The target was an MmcQ/YjbR family DNA-binding protein from Microbacteriaceae.

Target sequence: MSVDQDNDVLVTSDGLRARGRLFAFMDGNDLVVALPEARARDLIQRAVGYEFEATGHPGRAWVRIRDRQLWSELAREAHEYVGEPPVGGDS

Starting nanobody, numbered sequentially along the chain: DVQLQASGGGSVQAGGSLRLSCVASQNIASILAVGWYRQVPGSQRERVALIYGLVIFYAGSVEGRFTISRDNAKNSIYLQMNNLKPEDSAVYYCRAQDSNDYWGQGTQVTVSS

In silico complex, binder last:
Amino acid sequence: MSVDQDNDVLVTSDGLRARGRLFAFMDGNDLVVALPEARARDLIQRAVGYEFEATGHPGRAWVRIRDRQLWSELAREAHEYVGEPPVGGDS
Amino acid sequence: DVQLQASGGGSVQAGGSLRLSCVASQNIASILAVGWYRQVPGSQRERVALIYGLVIFYAGSVEGRFTISRDNAKNSIYLQMNNLKPEDSAVYYCRAQDSNDYWGQGTQVTVSS
């Protein structure tokens, strides 16, 4: 059985990482996830998510999610986002 | 210090089911990350299933067949394994992570074709 260890979900002191990139963590009773900017903006505009500024993780749009029913879906979306190879050579 | 005791492994034919249990020596309800990992000799330990808070992740090879759960009242972590395949044969380890990293001793699962 072959496993892509670089894209595996790792638990660290700061939260969940894949490919060395933090993509989700708990802040108090809320889940915070890294998503593409357009997706994050959409969730914030719909008042589904709230803007979160994660000092030390620049270049990512972080969204606070209070609705626990959305946590699994959005955490998996964040994992897929940080686990994808860059398209066009962006960081 | 938390000690984890895994059990429930055994030998089954392909298509069979097993349920793994992991009992903690003390309360683990506050530990966000609990999971099951597996290892075959000569390979690195791989994640099978992880609970982080209320979020659940599965390895792609087991999704739809395995179900992780936890029962905080019993200080226990479970893995229900259905439709087992020979490639699922491994030693299965439960894990709990906070600032410390706790592993169970492992339980052998052997699936024959």
């Amino acid at each position: 059985m072959s496993v892509d260890q670089d894209n595996d979900v790792l638990v660290t002191s700061d939260g969940l990482r894949a490919r060395g990139r933090l993509f989700a963590f708990m802040d108090g009773n809320d889940l915070v996830v890294a998503l593409p900017e357009a997706r994050a903006r959409d969730l914030i505009q719909r008042a589904v998510g709230y803007e979160f500024e994660a000092t030390g993780h620049p270049g990512r749009a972080w969204v606070r999610i209070r609705d626990r029913q959305l946590w699994s879906e959005l955490a998996r979306e964040a994992h897929e986002y940080v686990g994808e190879p860059p398209v066009g050579g962006d960081s | 210090d938390v000690q984890l005791q895994a059990s429930g492994g055994g030998s089954v034919q392909a298509g069979g089911s097993l349920r793994l249990s992991c009992v903690a020596s003390q309360n683990i309800a506050s530990i966000l990350a609990v999971g099951w990992y597996r290892q075959v000799p000569g390979s690195q330990r791989e994640r099978v299933a992880l609970i982080y808070g209320l979020v659940i992740f599965y390895a792609g090879s087991v999704e739809g067949r395995f179900t992780i759960s936890r029962d905080n009242a019993k200080n226990s972590i479970y893995l229900q394994m259905n439709n087992l395949k020979p490639e699922d044969s491994a030693v299965y380890y439960c894990r709990a992570q906070d600032s410390n990293d706790y592993w169970g001793q492992g339980t052998q699962v052997t699936v024959s074709s």

Nothing was tested experimentally; all structures and effects on binding were computed predictions.

## Step 1: A33P

Judged against the starting design, A33P conferred greatly diminished predicted binding. Ala33, in the binder's CDR1, had rested against target Val11; with proline, the complex could not be modelled with confidence. Proline restricts the backbone and lacks an amide hydrogen, so it may have distorted this segment. The starting design remained the current lead.

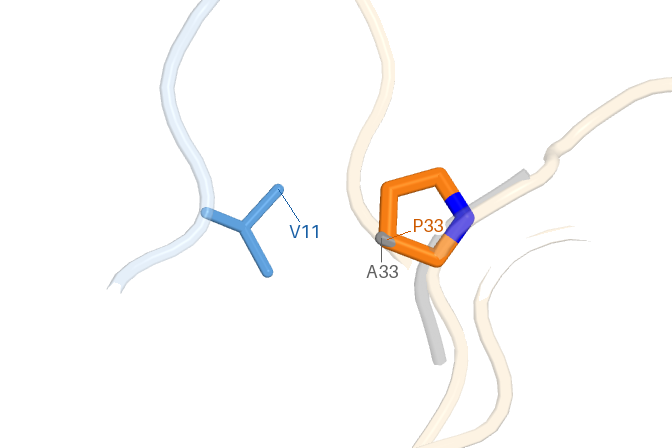
A33P beside target Val11, with the old side chain in gray, the new one in orange and the target in blue. Here and below, any dashes link polar atoms that lie close in one sampled model; some don't hold up in repeat predictions, and the text doesn't count them.

## Step 2: Y52W

Carrying Y52W, the nanobody was predicted to be a stronger binder than the current lead. In CDR2, Tyr52 had contacted target Leu16, Phe25 and Met26, hydrogen-bonding to the Met26 backbone. Tryptophan lost that bond but kept the packing and extended it to target Val11 and Leu31. Broader coverage of this hydrophobic patch probably outweighed the lost bond. Y52W was carried forward.

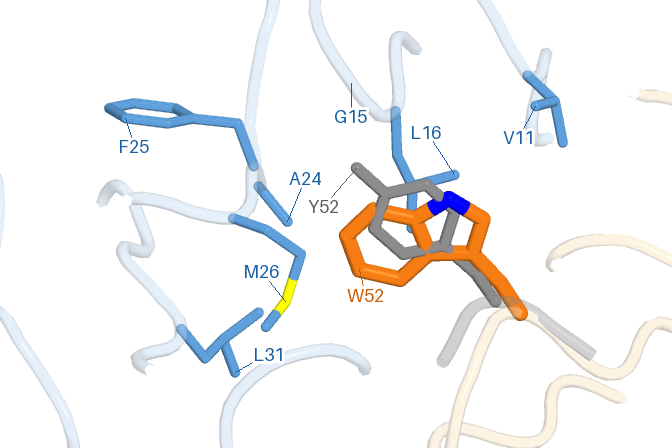
Y52W among target Val11, Leu16, Phe25, Met26 and Leu31.

## Step 3: V34M+S99G

The V34M+S99G variant was modelled as binding the target better. Neither binder position, 34 in CDR1 or 99 in CDR3, touched the target consistently before or after. Elsewhere, binder Leu32 reached target Val11, and binder Tyr37 gained packing and a hydrogen bond with target Asp8. Binder Arg47 lost its salt bridge to that aspartate, while binder Leu50 and Trp52 left target Val11. The benefit was presumably indirect and could not be assigned to either substitution. Both were retained.

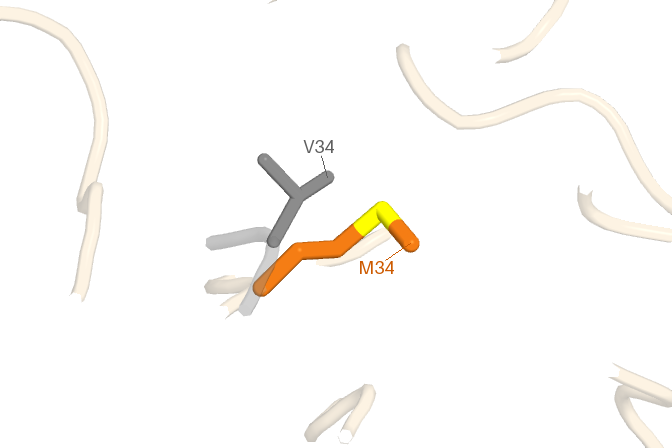
V34M, with no target residue near enough to be drawn.

## Step 4: F57Y+R95K

The predicted effect of F57Y+R95K on binding was strongly negative. Binder Phe57 had nestled among target Leu16, Phe23, Ala75 and Arg76; in a shifted pose, tyrosine met target Asp6, Val9 and Arg76. In CDR3, Arg95 had formed a salt bridge with target Asp8, whereas lysine found no stable partner. A hydroxyl in a nonpolar pocket, the lost ion pair, or both could have been responsible. Neither substitution was kept.

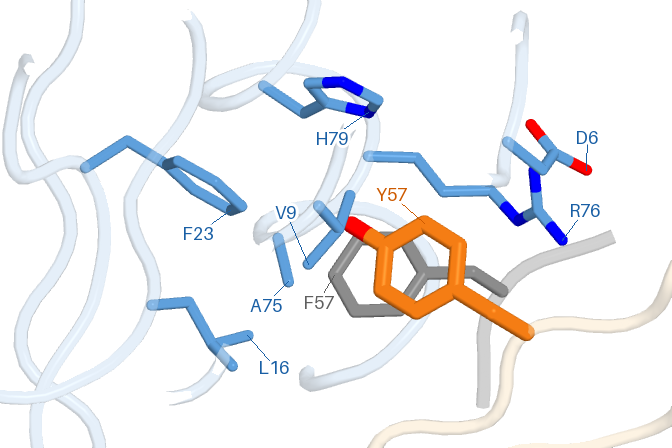
F57Y with target Asp6, Val9, Leu16, Phe23, Ala75 and Arg76.

## Step 5: L54G

If L54G were made, binding would be expected to suffer. Binder Leu54 had lain against Arg68 and Trp71 on a target helix, whereas glycine only grazed target Ser72. The pose shifted, and although binder Arg47 regained its salt bridge to target Asp8, binder Tyr37 lost its hydrogen bond there. Removing the side chain probably cost a hydrophobic brace against the helix. Leu54 stayed.

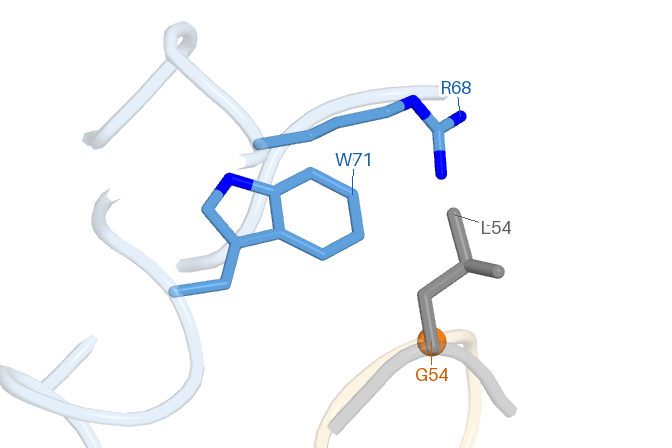
L54G next to target Arg68 and Trp71.

## Step 6: W52A+I56H

Relative to the current lead, W52A+I56H conferred much weaker computed binding. Binder Trp52 had covered target Leu16, Phe25, Met26 and Leu31, but alanine scarcely reached target Val11 and Leu16. Binder His56 preserved isoleucine's backbone hydrogen bond to target Ser72, while framework Gln44 lost contacts with target Ser2 and Val3. The missing indole ring was the likelier cause, though the substitutions were not separated. The pair was discarded.

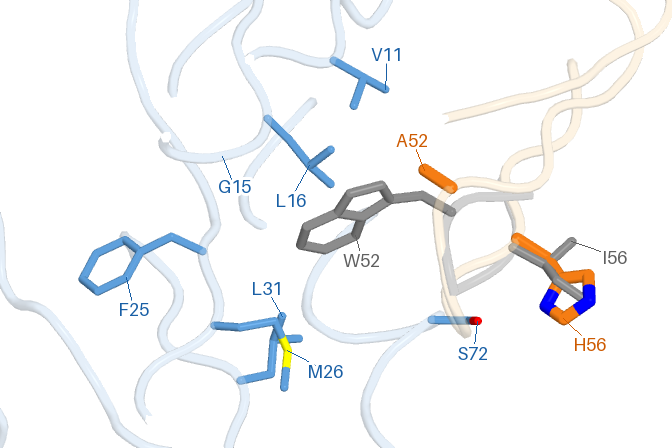
W52A+I56H with target Val11, Leu16, Phe25, Met26, Leu31 and Ser72.

## Step 7: F57L

With F57L, the nanobody was predicted to bind more strongly than the current lead. Leucine retained phenylalanine's contacts with target Phe23, Ala75 and Arg76 but gave up Leu16. Binder Leu32 and Val55 newly reached target Thr12 and Leu31, respectively, and binder Gln97 gained a hydrogen bond to the target Val9 backbone. A smaller, still hydrophobic side chain may have let the surrounding surfaces settle closer together. F57L joined the current lead.

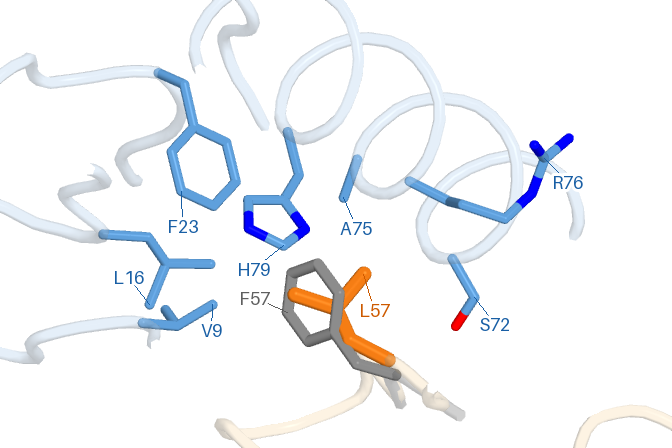
F57L among target Leu16, Phe23, Ala75 and Arg76.

## Step 8: L54I+L57S

The L54I+L57S variant was computed to bind the target far worse. Binder Leu54 had engaged target Arg68 and Trp71, and binder Leu57 had engaged target Phe23, Ala75 and Arg76; the variant yielded no reliable arrangement. Small, polar serine may have underfilled the pocket, and β-branched isoleucine may have fitted the helix poorly, but their shares were unresolved. Both leucines were retained.

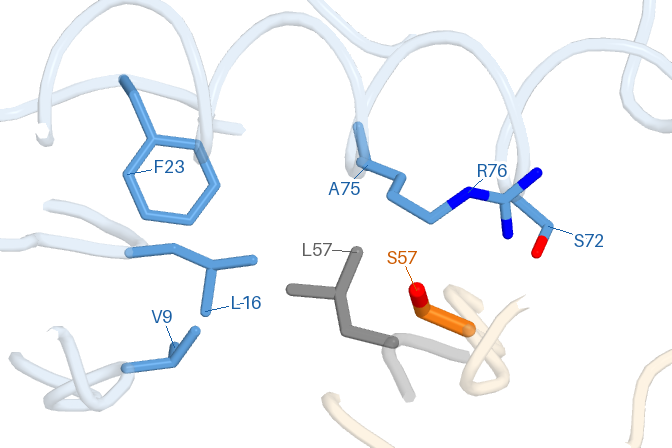
L57S near target Phe23, Ala75 and Arg76.

## Step 9: L32Q

The modelled effect of L32Q on binding was roughly neutral. Binder Leu32 had touched target Val11 and Thr12; glutamine kept only Val11, while binder Leu57 picked up target Val9. Glutamine's methylene groups apparently supplied enough packing at this site. The current lead was unchanged.

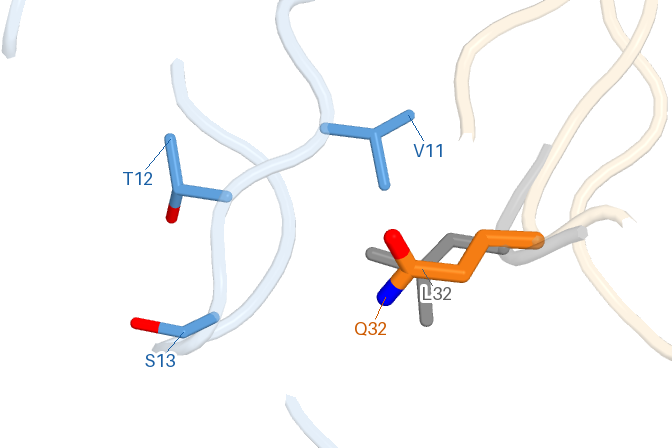
L32Q beside target Val11, Thr12 and Ser13.

## Step 10: L50S+L54W

Were L50S+L54W introduced, predicted binding would be severely compromised. Binder Leu50 had covered target Val9, and binder Leu54 had met target Arg68 and Trp71, but the variant could not be confidently placed. Serine may have removed needed hydrophobic surface, tryptophan may have crowded the helix, or both. Neither was adopted.

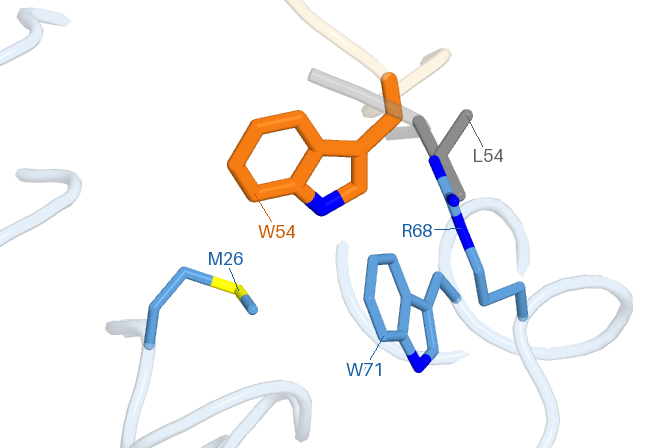
L54W with target Met26, Arg68 and Trp71.

## Step 11: L57R

Judged against the current lead, L57R conferred sharply diminished predicted binding. Leucine's packing against target Phe23, Ala75 and Arg76 gave way to a salt bridge with target Asp6 and a hydrogen bond with target His79. The nanobody shifted, and its Leu32 lost target Val11 and Thr12. The charged side chain seemed ill suited to the pocket, and new polar bonds apparently did not compensate. Leu57 was kept.

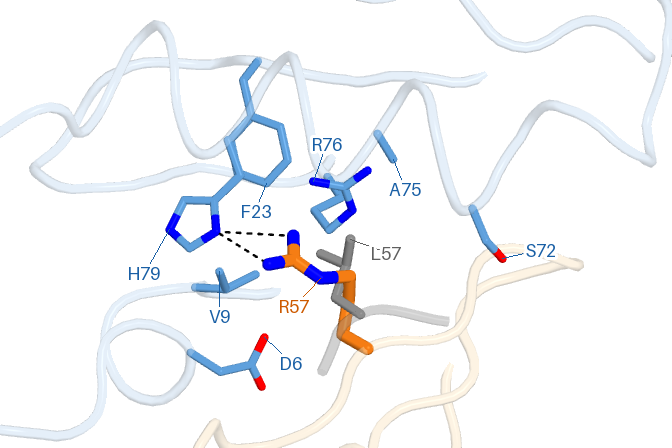
L57R with target Asp6, Phe23, Ala75, Arg76 and His79.

## Step 12: I56F

Carrying I56F, the nanobody was predicted to bind much like the current lead. Both residues hydrogen-bonded to target Ser72 through the binder's backbone, which probably made the side chain's identity unimportant. Ile56 remained.

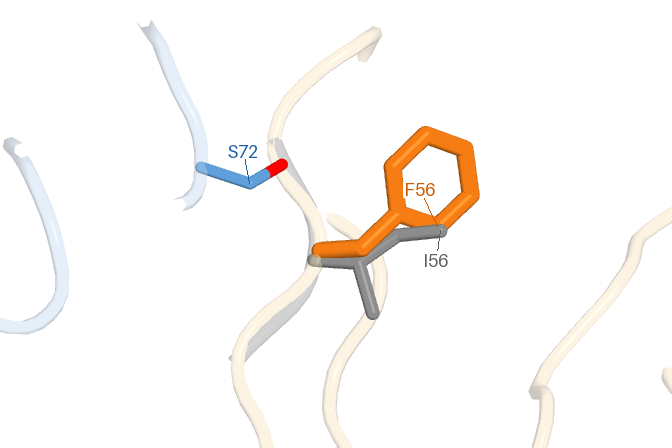
I56F beside target Ser72.

## Step 13: L57Q

The L57Q variant was modelled as binding much worse. Whereas binder Leu57 had fitted against target Phe23, Ala75 and Arg76, glutamine only brushed target Ala75, Arg76 and His79. Glutamine is uncharged and close to leucine in size, which suggested that the pocket disfavored polarity itself. The substitution was dropped.

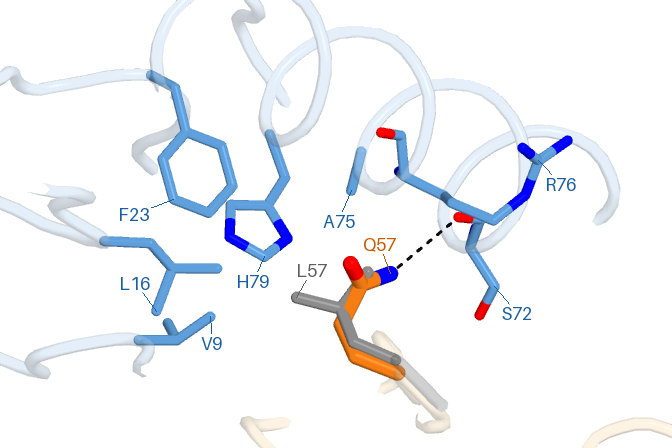
L57Q near target Phe23, Ala75, Arg76 and His79.

## Step 14: I56L

The computed effect of I56L on binding was essentially neutral. Moving the side chain's branch point left the binder's backbone hydrogen bond to target Ser72 intact, consistent with a purely main-chain role. The current lead kept isoleucine.

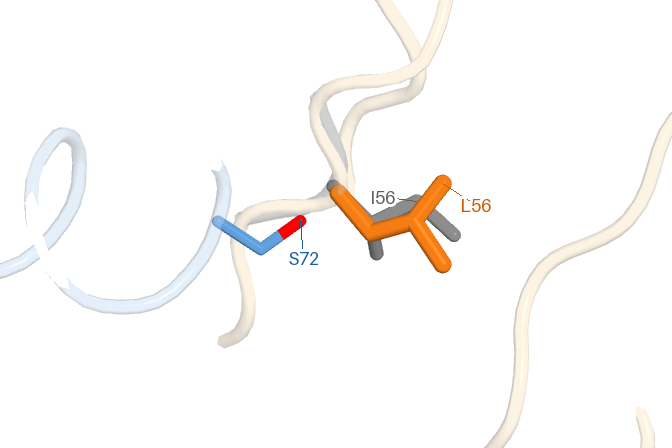
I56L next to target Ser72.

## Step 15: W52Y

If W52Y were made, restoring the original residue, binding would be expected to weaken. Binder Trp52 had spanned target Leu16, Phe25, Met26 and Leu31; tyrosine reached only target Val11 and Leu16 and did not recover its earlier hydrogen bond. Binder Leu32 also lost target Val11 and Thr12. As in step 2, the larger ring appeared to suit this patch better. Trp52 stayed.

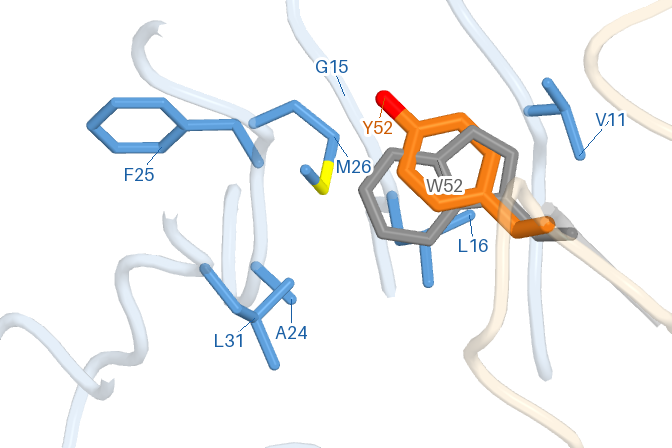
W52Y among target Val11, Leu16, Phe25, Met26 and Leu31.

## Step 16: A33M

Compared with the current lead, A33M conferred diminished predicted binding. Methionine contacted target Val11, as alanine had, but other contacts were rearranged. Binder Trp52 exchanged target Leu31 for Val11, binder Leu32 lost target Thr12, and binder Gln97 lost its bond to the target Val9 backbone. The extra bulk may have displaced these neighbors. Ala33 was retained.

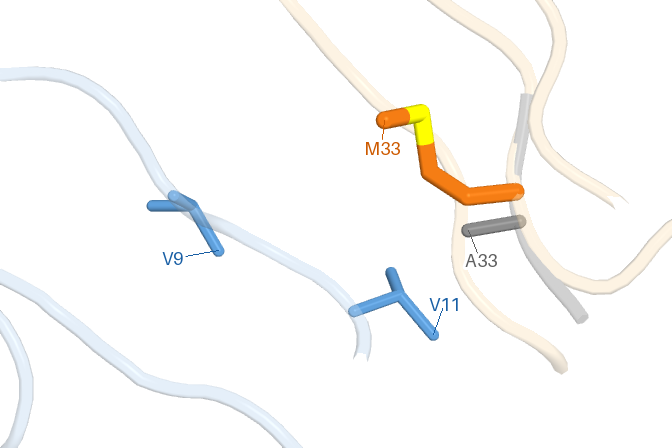
A33M beside target Val9 and Val11.

## Step 17: I56R

With I56R, the nanobody was predicted to bind about as well as the current lead. Arginine maintained the backbone hydrogen bond to target Ser72, although binder Val55 lost target Leu31. Even a charge was tolerated, probably because this side chain lay outside the packed interface. It was not carried forward.

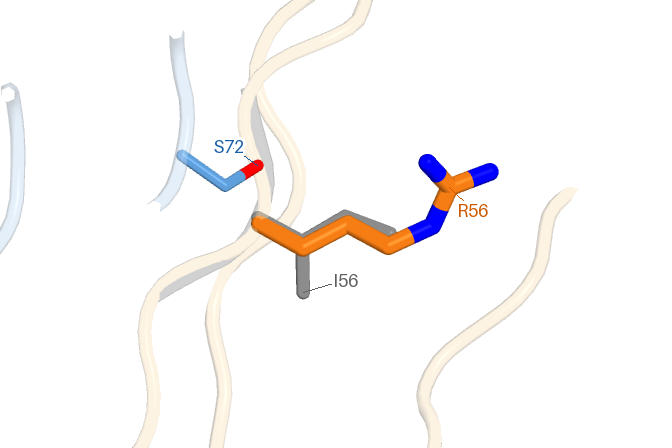
I56R alongside target Ser72.

## Final design and target preferences

The best design carried V34M+Y52W+F57L+S99G. It had a confidently modelled interface and was predicted to bind far better than the starting nanobody.

Final sequence: DVQLQASGGGSVQAGGSLRLSCVASQNIASILAMGWYRQVPGSQRERVALIWGLVILYAGSVEGRFTISRDNAKNSIYLQMNNLKPEDSAVYYCRAQDGNDYWGQGTQVTVSS

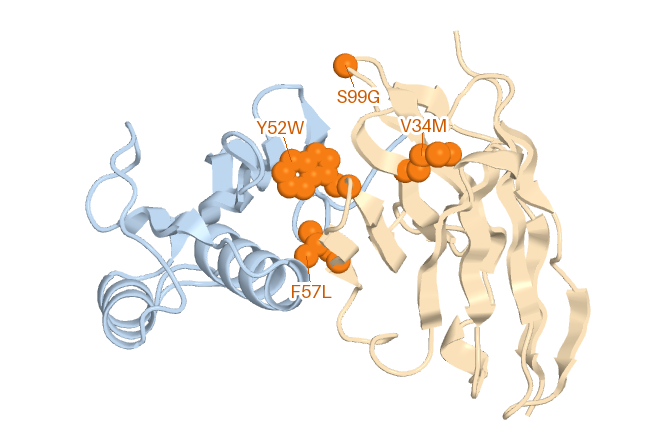
The final complex, with the target in pale blue, the binder in pale orange and side chains that differ from the start as orange spheres.

The predictions favored a hydrophobic CDR2 as the core of the interface. Binder position 52 did best with tryptophan, spread over target Leu16, Phe25, Met26 and Leu31. Position 57 called for a nonpolar side chain, leucine ahead of phenylalanine, against target Phe23, Ala75 and Arg76. Leucine at position 54 braced target Arg68 and Trp71.

Around this core, binder Leu50 covered target Val9, and a small Ala33 suited target Val11. Binder Tyr37 and Arg95 supplied polar partners for target Asp8, while framework Gln44, Arg45 and Trp103 held the target's N-terminus, although neither group was probed in isolation. Met34 and Gly99 were supported only as a pair. Binder position 56 accepted aliphatic, aromatic and basic side chains, and position 32 accepted glutamine.

The predictions argued against polar or charged residues at binder position 57, smaller side chains at 52, glycine at 54, and proline or added bulk at 33. In the core, they favored well-fitted nonpolar packing over added hydrogen bonds or salt bridges.